# Fitting a nanobody to ferrous iron transport protein A

How can a binder cover a nonpolar patch while accommodating the charged groups around it? This site on archaeal ferrous iron transport protein A poses that problem, with methionine, leucine and proline lying among arginines, an aspartate and a lysine.

Target sequence: MNSRYERLSNAPENLELKIVRINSRNPIVRRKLMDLGLLPGTKVKIVRRAPLGDPIEISVKGYQLSLRICEAEHVIVAENGKVKQHDSTSFPKRR

Starting nanobody: EVQLVESGGGLVQAGGSLRLSCVASGINSNLDYMAWYRQPPGNERDWVATIGPRGTDYADSVKGRFTVSRDNAKNTLYLQMNSLEPEDTATYYCWDIFREIWGQGTLVTVSS

Modelled complex:
């Protein structure tokens, strides 16, 4: 597998991806995105971008929703959805 | 700080069942958004299941065989694993999605 972590905001259209995590220091933003169903392991696909590139429409859990780029940039995705061994450091560990 | 501790792993024959537990501790801990992952020997950590307020979601490879549940009074997340196959052999981890905290993992070995 040669996939890198990528922000959903930068992902190609019509590519099925899996959410790895939400990368935001703001707990309110994290909670909002999670409540919209954007959870780890969830399959997501950009179905189109608005003509100016913002918002984007994504397909998730059998429904579609619009995200602003400023929201989507916090959603980290990967092709296949696997967490590489080295990428376990992108899941914060507390000691 | 919230801490997660998994248990219930062990050796089981193919076709058998196990129930894994993940106990959350710490001030203001809760289980609103949790997930299970597993890491087969020599492989990457794979997503297994997610539980949130709106329901649960499962990887295709475990759907119909695994069930996630929680007991908020005990601050415990469960993974009920039925009809186990050798391919289910892995270290299983719980993950607090909101707090981004992993448990230590519990090993499940399924012998044929």
């Amino acid at each position: 597998m040669n996939s890198r972590y990528e922000r959903l905001s930068n992902a190609p259209e019509n590519l099925e991806l899996k959410i790895v995590r939400i990368n935001s220091r703001n707990p309110i933003v994290r909670r909002k995105l999670m409540d919209l169903g954007l959870l780890p392991g969830t399959k997501v696909k950009i179905v189109r971008r608005a003509p100016l590139g913002d918002p984007i429409e994504i397909s998730v859990k059998g429904y579609q929703l619009s995200l602003r780029i400023c929201e989507a940039e916090h959603v980290i995705v990967a092709e296949n959805g696997k967490v590489k061994q080295h990428d376990s450091t992108s899941f914060p560990k507390r000691r | 700080e919230v801490q997660l501790v998994e248990s219930g792993g062990g050796l089981v024959q193919a076709g058998g069942s196990l129930r894994l537990s993940c106990v959350a501790s710490g001030i203001n801990s809760n289980l609103d958004y949790m997930a299970w992952y597993r890491q087969p020997p020599g492989n990457e950590r794979d997503w297994v299941a997610t539980i949130g307020p709106r329901g649960t979601d499962y990887a295709d490879s475990v759907k119909g065989r695994f069930t996630v549940s929680r007991d908020n009074a005990k601050n415990t997340l469960y993974l009920q694993m039925n009809s186990l196959e050798p391919e289910d052999t892995a270290t299983y981890y719980c993950w607090d999605i909101f707090r981004e905290i992993w448990g230590q993992g519990t090993l499940v070995t399924v012998s044929s």

All structures and binding outcomes here are computed, so experiments might tell a different story. Numbering runs sequentially along each chain, not by an antibody scheme.

At the start, binder Y33, T50, I97 and F98 gather around the target's M34, L39 and P40, while the framework touches its C-terminal stretch. Each mutant is built from and compared with the current lead, initially this starting nanobody.

## 1. E to V at position 100

What happens when a CDR3 acid becomes a small hydrocarbon?

Result: Predicted binding is about the same, so the lead stands. E100 only grazes the target, whereas V100 rests against target R30. The binder shifts, gaining a hydrogen bond from its D46 to target Y5 but losing one from its Y33 to target D35, so the changes may cancel.

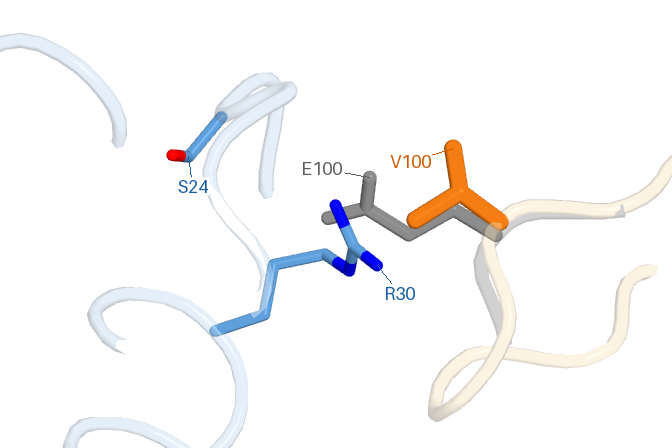
E to V at position 100, with the old side chain gray (overlaid on the new pose), the new one orange, and target S24 and R30 blue. These views use one predicted model apiece and draw its polar contacts as dashes; the text counts only contacts that most of the models share.

## 2. D to N at position 32

Does removing this CDR1 charge matter?

Result: The mutant is predicted to bind about as tightly and is not kept. Neither side chain holds a steady contact with the target, which probably explains the indifference.

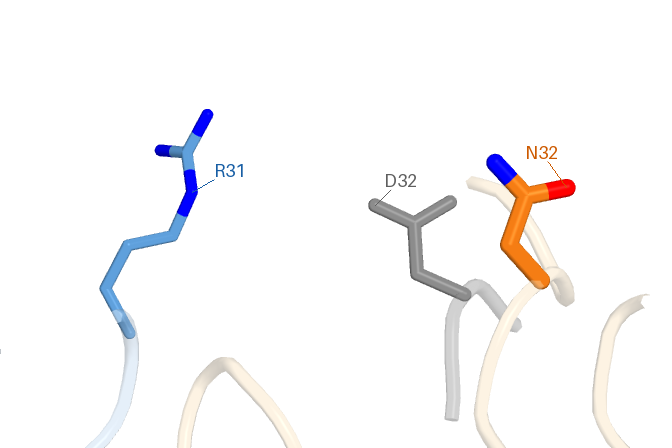
D to N at position 32, with target R31.

## 3. Y to W at position 33

What does a larger aromatic ring do in CDR1?

Result: It is predicted to bind more weakly, so tyrosine stays. Y33 lies against target M34 and L39 and hydrogen-bonds to target D35. The mutant cannot be placed reliably, perhaps because tryptophan adds bulk and lacks the hydroxyl.

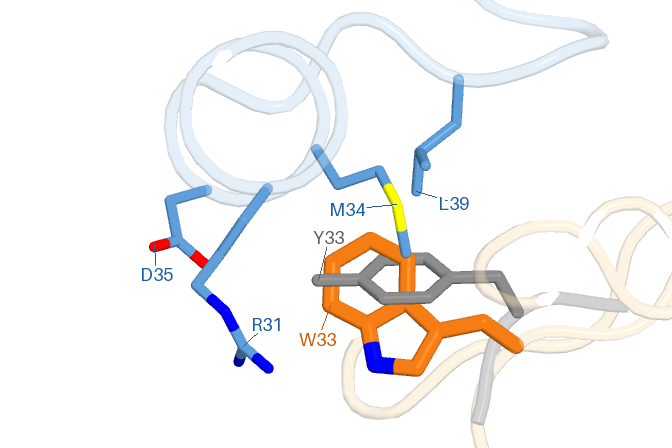
Y to W at position 33, with target R31, M34, D35 and L39.

## 4. D to E at position 57

What follows from lengthening this CDR2 acid?

Result: Predicted binding hardly changes, and aspartate remains. Both acids only brush target K61, so the extra carbon adds no firm contact there.

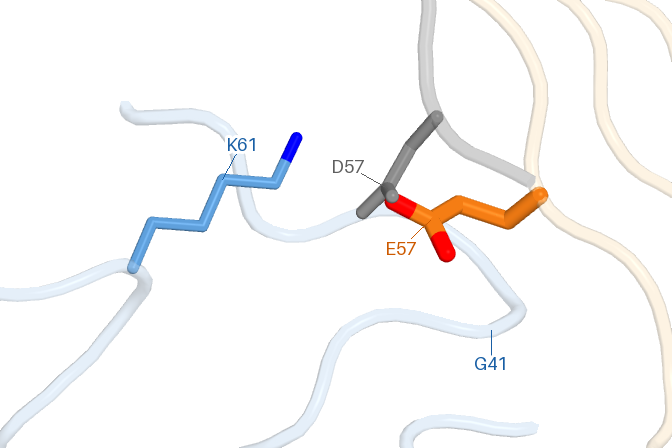
D to E at position 57, with target G41 and K61.

## 5. R to L at position 54

How does leucine compare with arginine in CDR2?

Result: The mutant is predicted to bind more weakly and is dropped. R54 makes only glancing contact with target D35 and G37, yet with leucine the binding arrangement becomes uncertain. Such light contacts do not explain the loss.

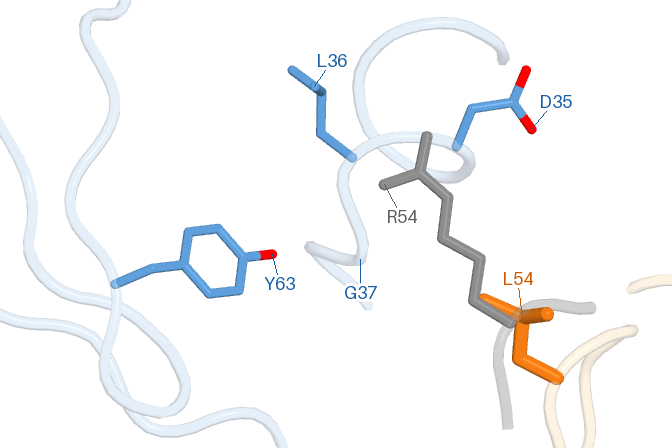
R to L at position 54, with target D35, L36, G37 and Y63.

## 6. F to L at position 98

Does CDR3 need an aromatic ring here?

Result: Binding is predicted to be similar, and the lead keeps phenylalanine. F98 spreads across target P27, R30, R31 and M34. Leucine retains the M34 contact and the hydrogen bond from its own backbone to R30, suggesting that these matter more than the ring.

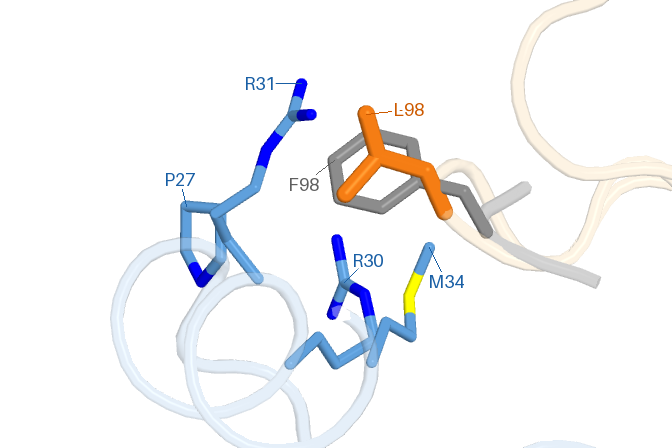
F to L at position 98, with target P27, R30, R31 and M34.

## 7. I to W at position 97

What if this nonpolar CDR3 side chain grows much larger?

Result: The mutant is predicted to bind more weakly and is set aside. I97 nestles against target M34 and P40, while tryptophan yields no dependable pose. There may be too little room for its two rings.

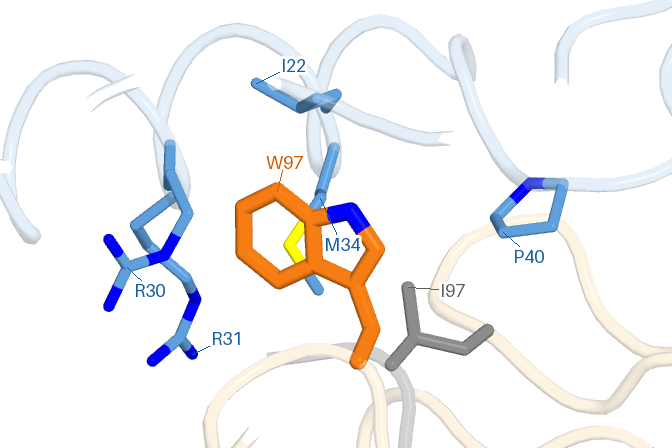
I to W at position 97, overlaid on the earlier pose, with target I22, R30, R31, M34 and P40.

## 8. I to F at position 97

How does a single ring fare in the same place?

Result: It too is predicted to bind more weakly, so isoleucine stays. The fit against target M34 and P40 again gives way to an uncertain placement. Being nonpolar is apparently not enough, and size or shape probably matters too.

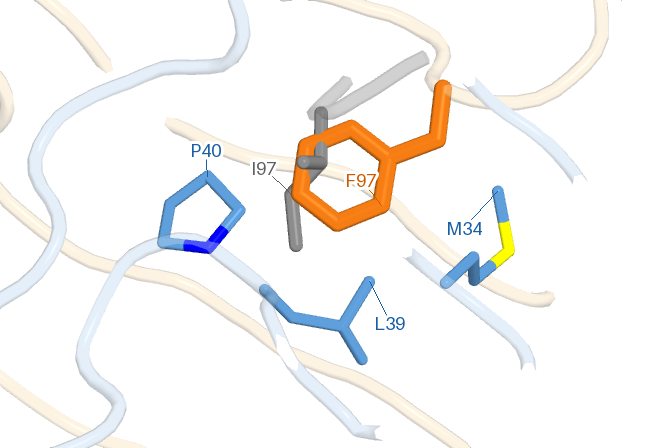
I to F at position 97, with target M34, L39 and P40.

## 9. E to H at position 100

What does histidine do in place of this glutamate?

Result: The mutant is predicted to bind more tightly and becomes the current lead. H100 leans on target R30, which glutamate only skimmed. The backbone of binder I97 gains a hydrogen bond to that arginine, and binder W95 meets target R21, although binder Y33 loses its bond to target D35. Valine also reached R30 without benefit, so the wider adjustments may contribute.

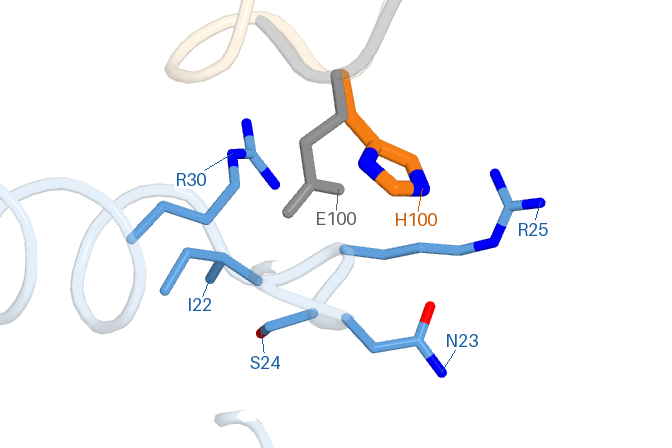
E to H at position 100, the old binder overlaid on the new pose, with target I22, S24 and R30.

## 10. F to L at position 98

Does leucine behave differently with binder H100 nearby?

Result: Predicted binding is again about level, and phenylalanine remains. The binder moves, but either residue touches target R31 and M34 and hydrogen-bonds through its backbone to target R30.

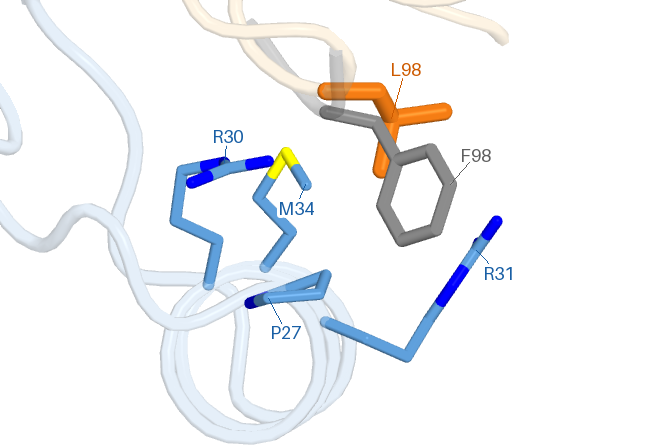
F to L at position 98, with target P27, R30, R31 and M34.

## 11. I to V at position 97

What happens when this side chain loses one carbon?

Result: The mutant is predicted to bind more tightly and takes over as the current lead. Valine keeps the contacts with target M34 and P40, though the backbone bond to target R30 goes. As the binder resettles, its D32 forms a salt bridge with target R31, its Y33 regains target D35, and its W47 hydrogen-bonds to the backbone of target P40. The smaller side chain plausibly permits this seating.

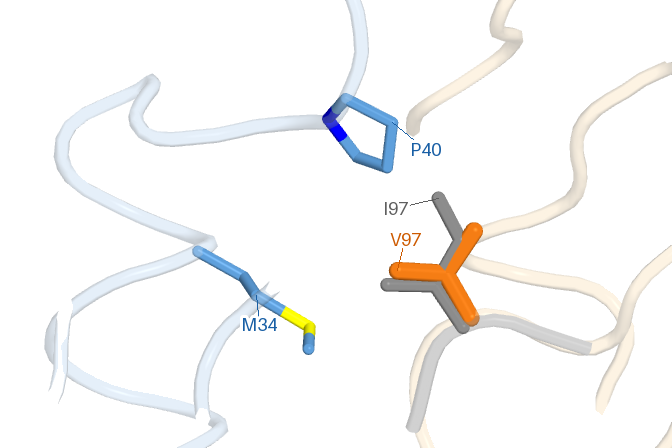
I to V at position 97, the old binder overlaid on the new pose, with target M34 and P40.

## 12. D to V at position 57

What if this CDR2 acid becomes nonpolar?

Result: The mutant is predicted to bind far more weakly and is discarded. In the current lead, D57 forms a salt bridge with target K61, which valine scarcely reaches. Since glutamate was tolerated earlier, negative charge seems to be the useful property.

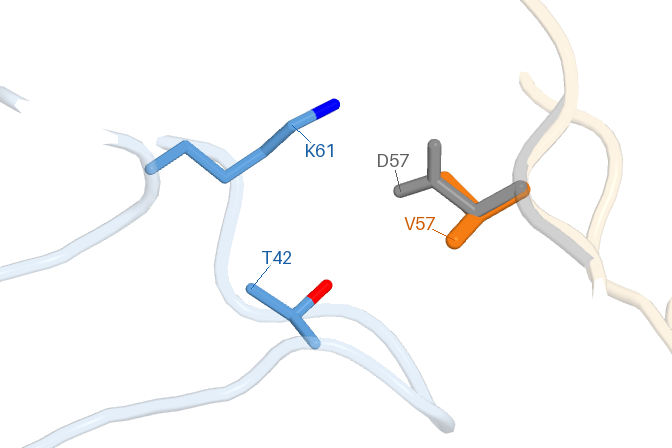
D to V at position 57, with target T42 and K61.

## 13. H to E at position 100

What does restoring the original glutamate do now?

Result: Predicted binding stays about the same, and histidine is retained. H100 now contacts target R21 and hydrogen-bonds to the backbone of target I22, while glutamate makes only faint contact. The contacts do not explain the tie, but histidine's earlier advantage seems to depend on its surroundings.

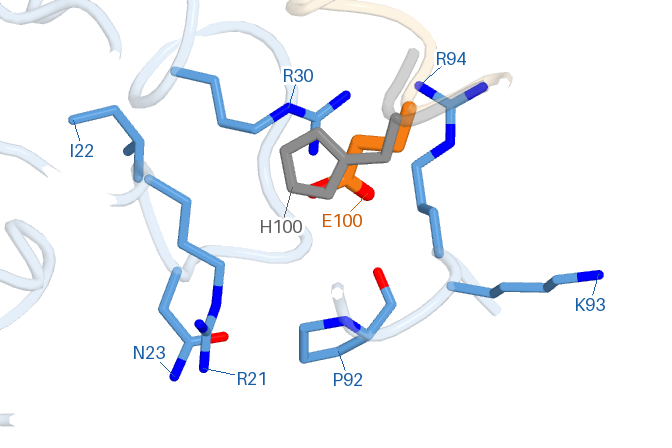
H to E at position 100, with target R21, I22, R30 and P92.

## 14. T to H at position 50

How does a polar ring compare with threonine in CDR2?

Result: It is predicted to bind much more weakly, leaving the lead unchanged. T50 sits against target L39 and hydrogen-bonds to the backbone of target P40. No convincing complex emerges with histidine, which may be too large for so close an approach.

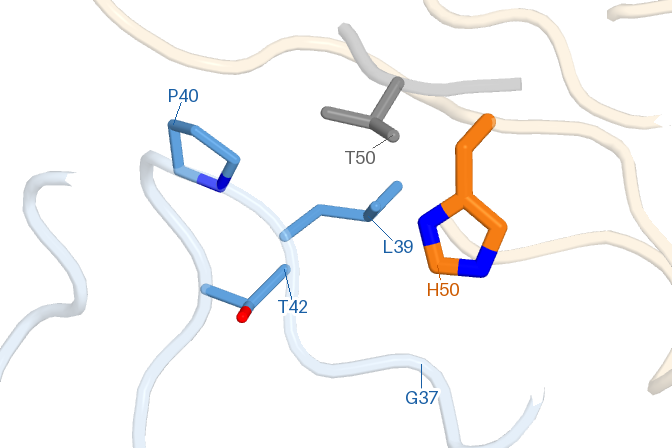
T to H at position 50, with target G37, L39, P40 and T42.

## 15. D to A at position 32

What comes of trimming this aspartate to a methyl group?

Result: The mutant is predicted to bind far more weakly, so aspartate stays. Alanine loses the salt bridge to target R31, finds no lasting contact of its own, and the binder shifts. Asparagine was tolerated before that bridge existed, suggesting that the value of this charge depends on the pose.

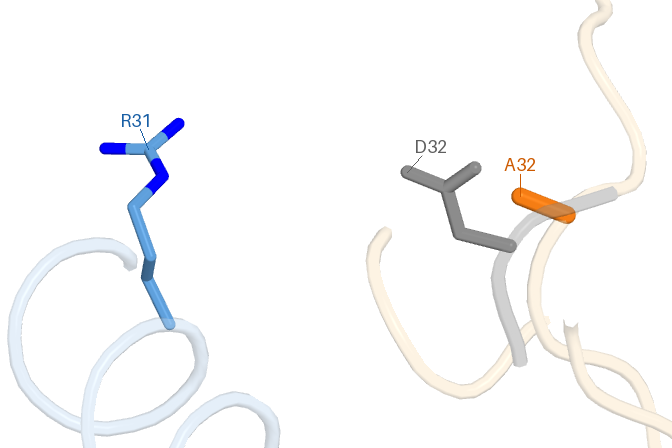
D to A at position 32, with target R31.

## 16. T to P at position 50

How does proline fare at this CDR2 position?

Result: It is predicted to bind far more weakly and is not kept. Its placement on the target is unresolved. Proline cannot donate threonine's hydrogen bond to the backbone of target P40, and it may also distort the binder's strand.

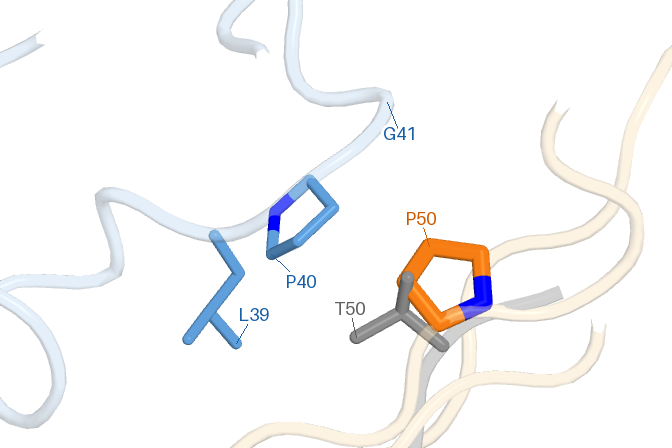
T to P at position 50, overlaid on the earlier pose, with target L39, P40 and G41.

## 17. Y to M at position 33

What if a flexible nonpolar chain replaces this ring?

Result: The mutant is predicted to bind much more weakly, and tyrosine remains. No trustworthy pose is found. Methionine could in principle touch target M34 and L39, but like tryptophan it lacks tyrosine's shape and the hydroxyl for target D35, which may explain both losses.

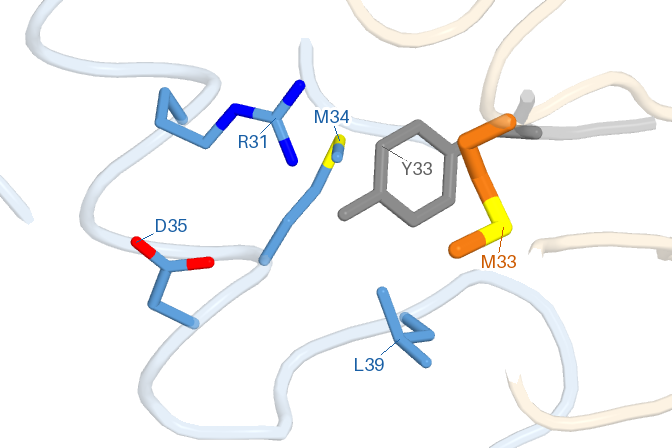
Y to M at position 33, with target R31, M34, D35 and L39.

## 18. V to T at position 97

Does swapping a methyl for a hydroxyl matter?

Result: The mutant is predicted to bind far more weakly, so valine stays. V97 lies against target M34 and P40, whereas threonine leaves the pose in doubt. The two are similar in size, so the likely cost is burying a polar group against nonpolar surface.

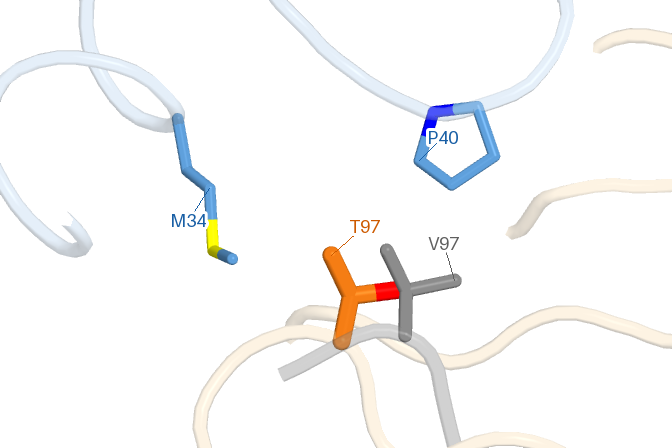
V to T at position 97, with target M34 and P40.

## 19. T to S at position 50

What happens when threonine gives up its methyl group?

Result: The mutant is predicted to bind far more tightly and becomes the current lead. Serine releases target L39 but keeps the hydrogen bond to the backbone of target P40. The binder repositions, so that its Y33 hydrogen-bonds to target R31, its R54 rests on target G37, and its T56 backbone bonds to target K61. These gains appear to outweigh the losses, which include the salt bridge from binder D32.

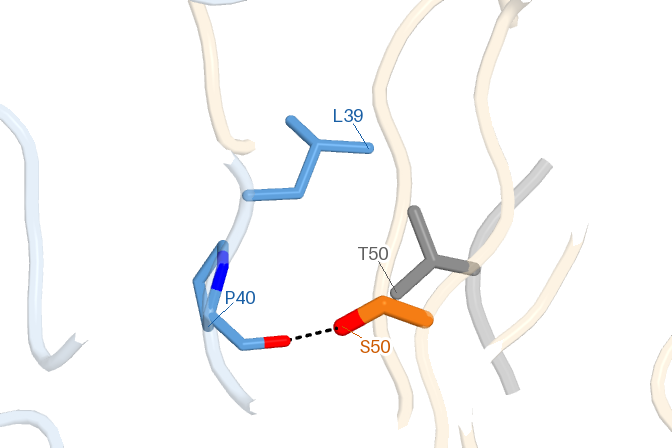
T to S at position 50, with target L39 and P40.

## The resulting design

The best design carries E to H at position 100, I to V at position 97 and T to S at position 50. It is predicted to bind far more tightly than the start, with a confidently modelled interface.

Final sequence: EVQLVESGGGLVQAGGSLRLSCVASGINSNLDYMAWYRQPPGNERDWVASIGPRGTDYADSVKGRFTVSRDNAKNTLYLQMNSLEPEDTATYYCWDVFRHIWGQGTLVTVSS

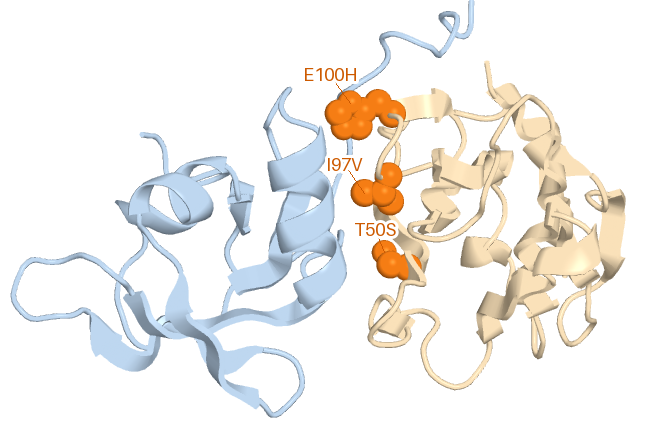
The final complex, with the target pale blue, the binder pale orange and the substituted side chains as orange spheres.

## What this target wants

The predictions favor compact side chains beside target P40. Binder position 97 does best with small, nonpolar valine, and position 50 with serine, whose hydroxyl reaches the target backbone. Position 33 favors tyrosine, which covers target M34 and L39 while hydrogen-bonding to target R31 and D35.

Around this core, the predictions favor an acid at binder position 57 facing target K61, and arginine over leucine at 54. Position 98 accepts phenylalanine or leucine, while the value of binder H100 and D32 varies with context. Framework W47, never substituted, also contacts target P40, G41 and V83.

The changes to avoid, by these predictions, are aromatic rings or a hydroxyl at 97, histidine or proline at 50, tryptophan or methionine at 33, valine at 57, and alanine at 32 while that aspartate pairs with target R31.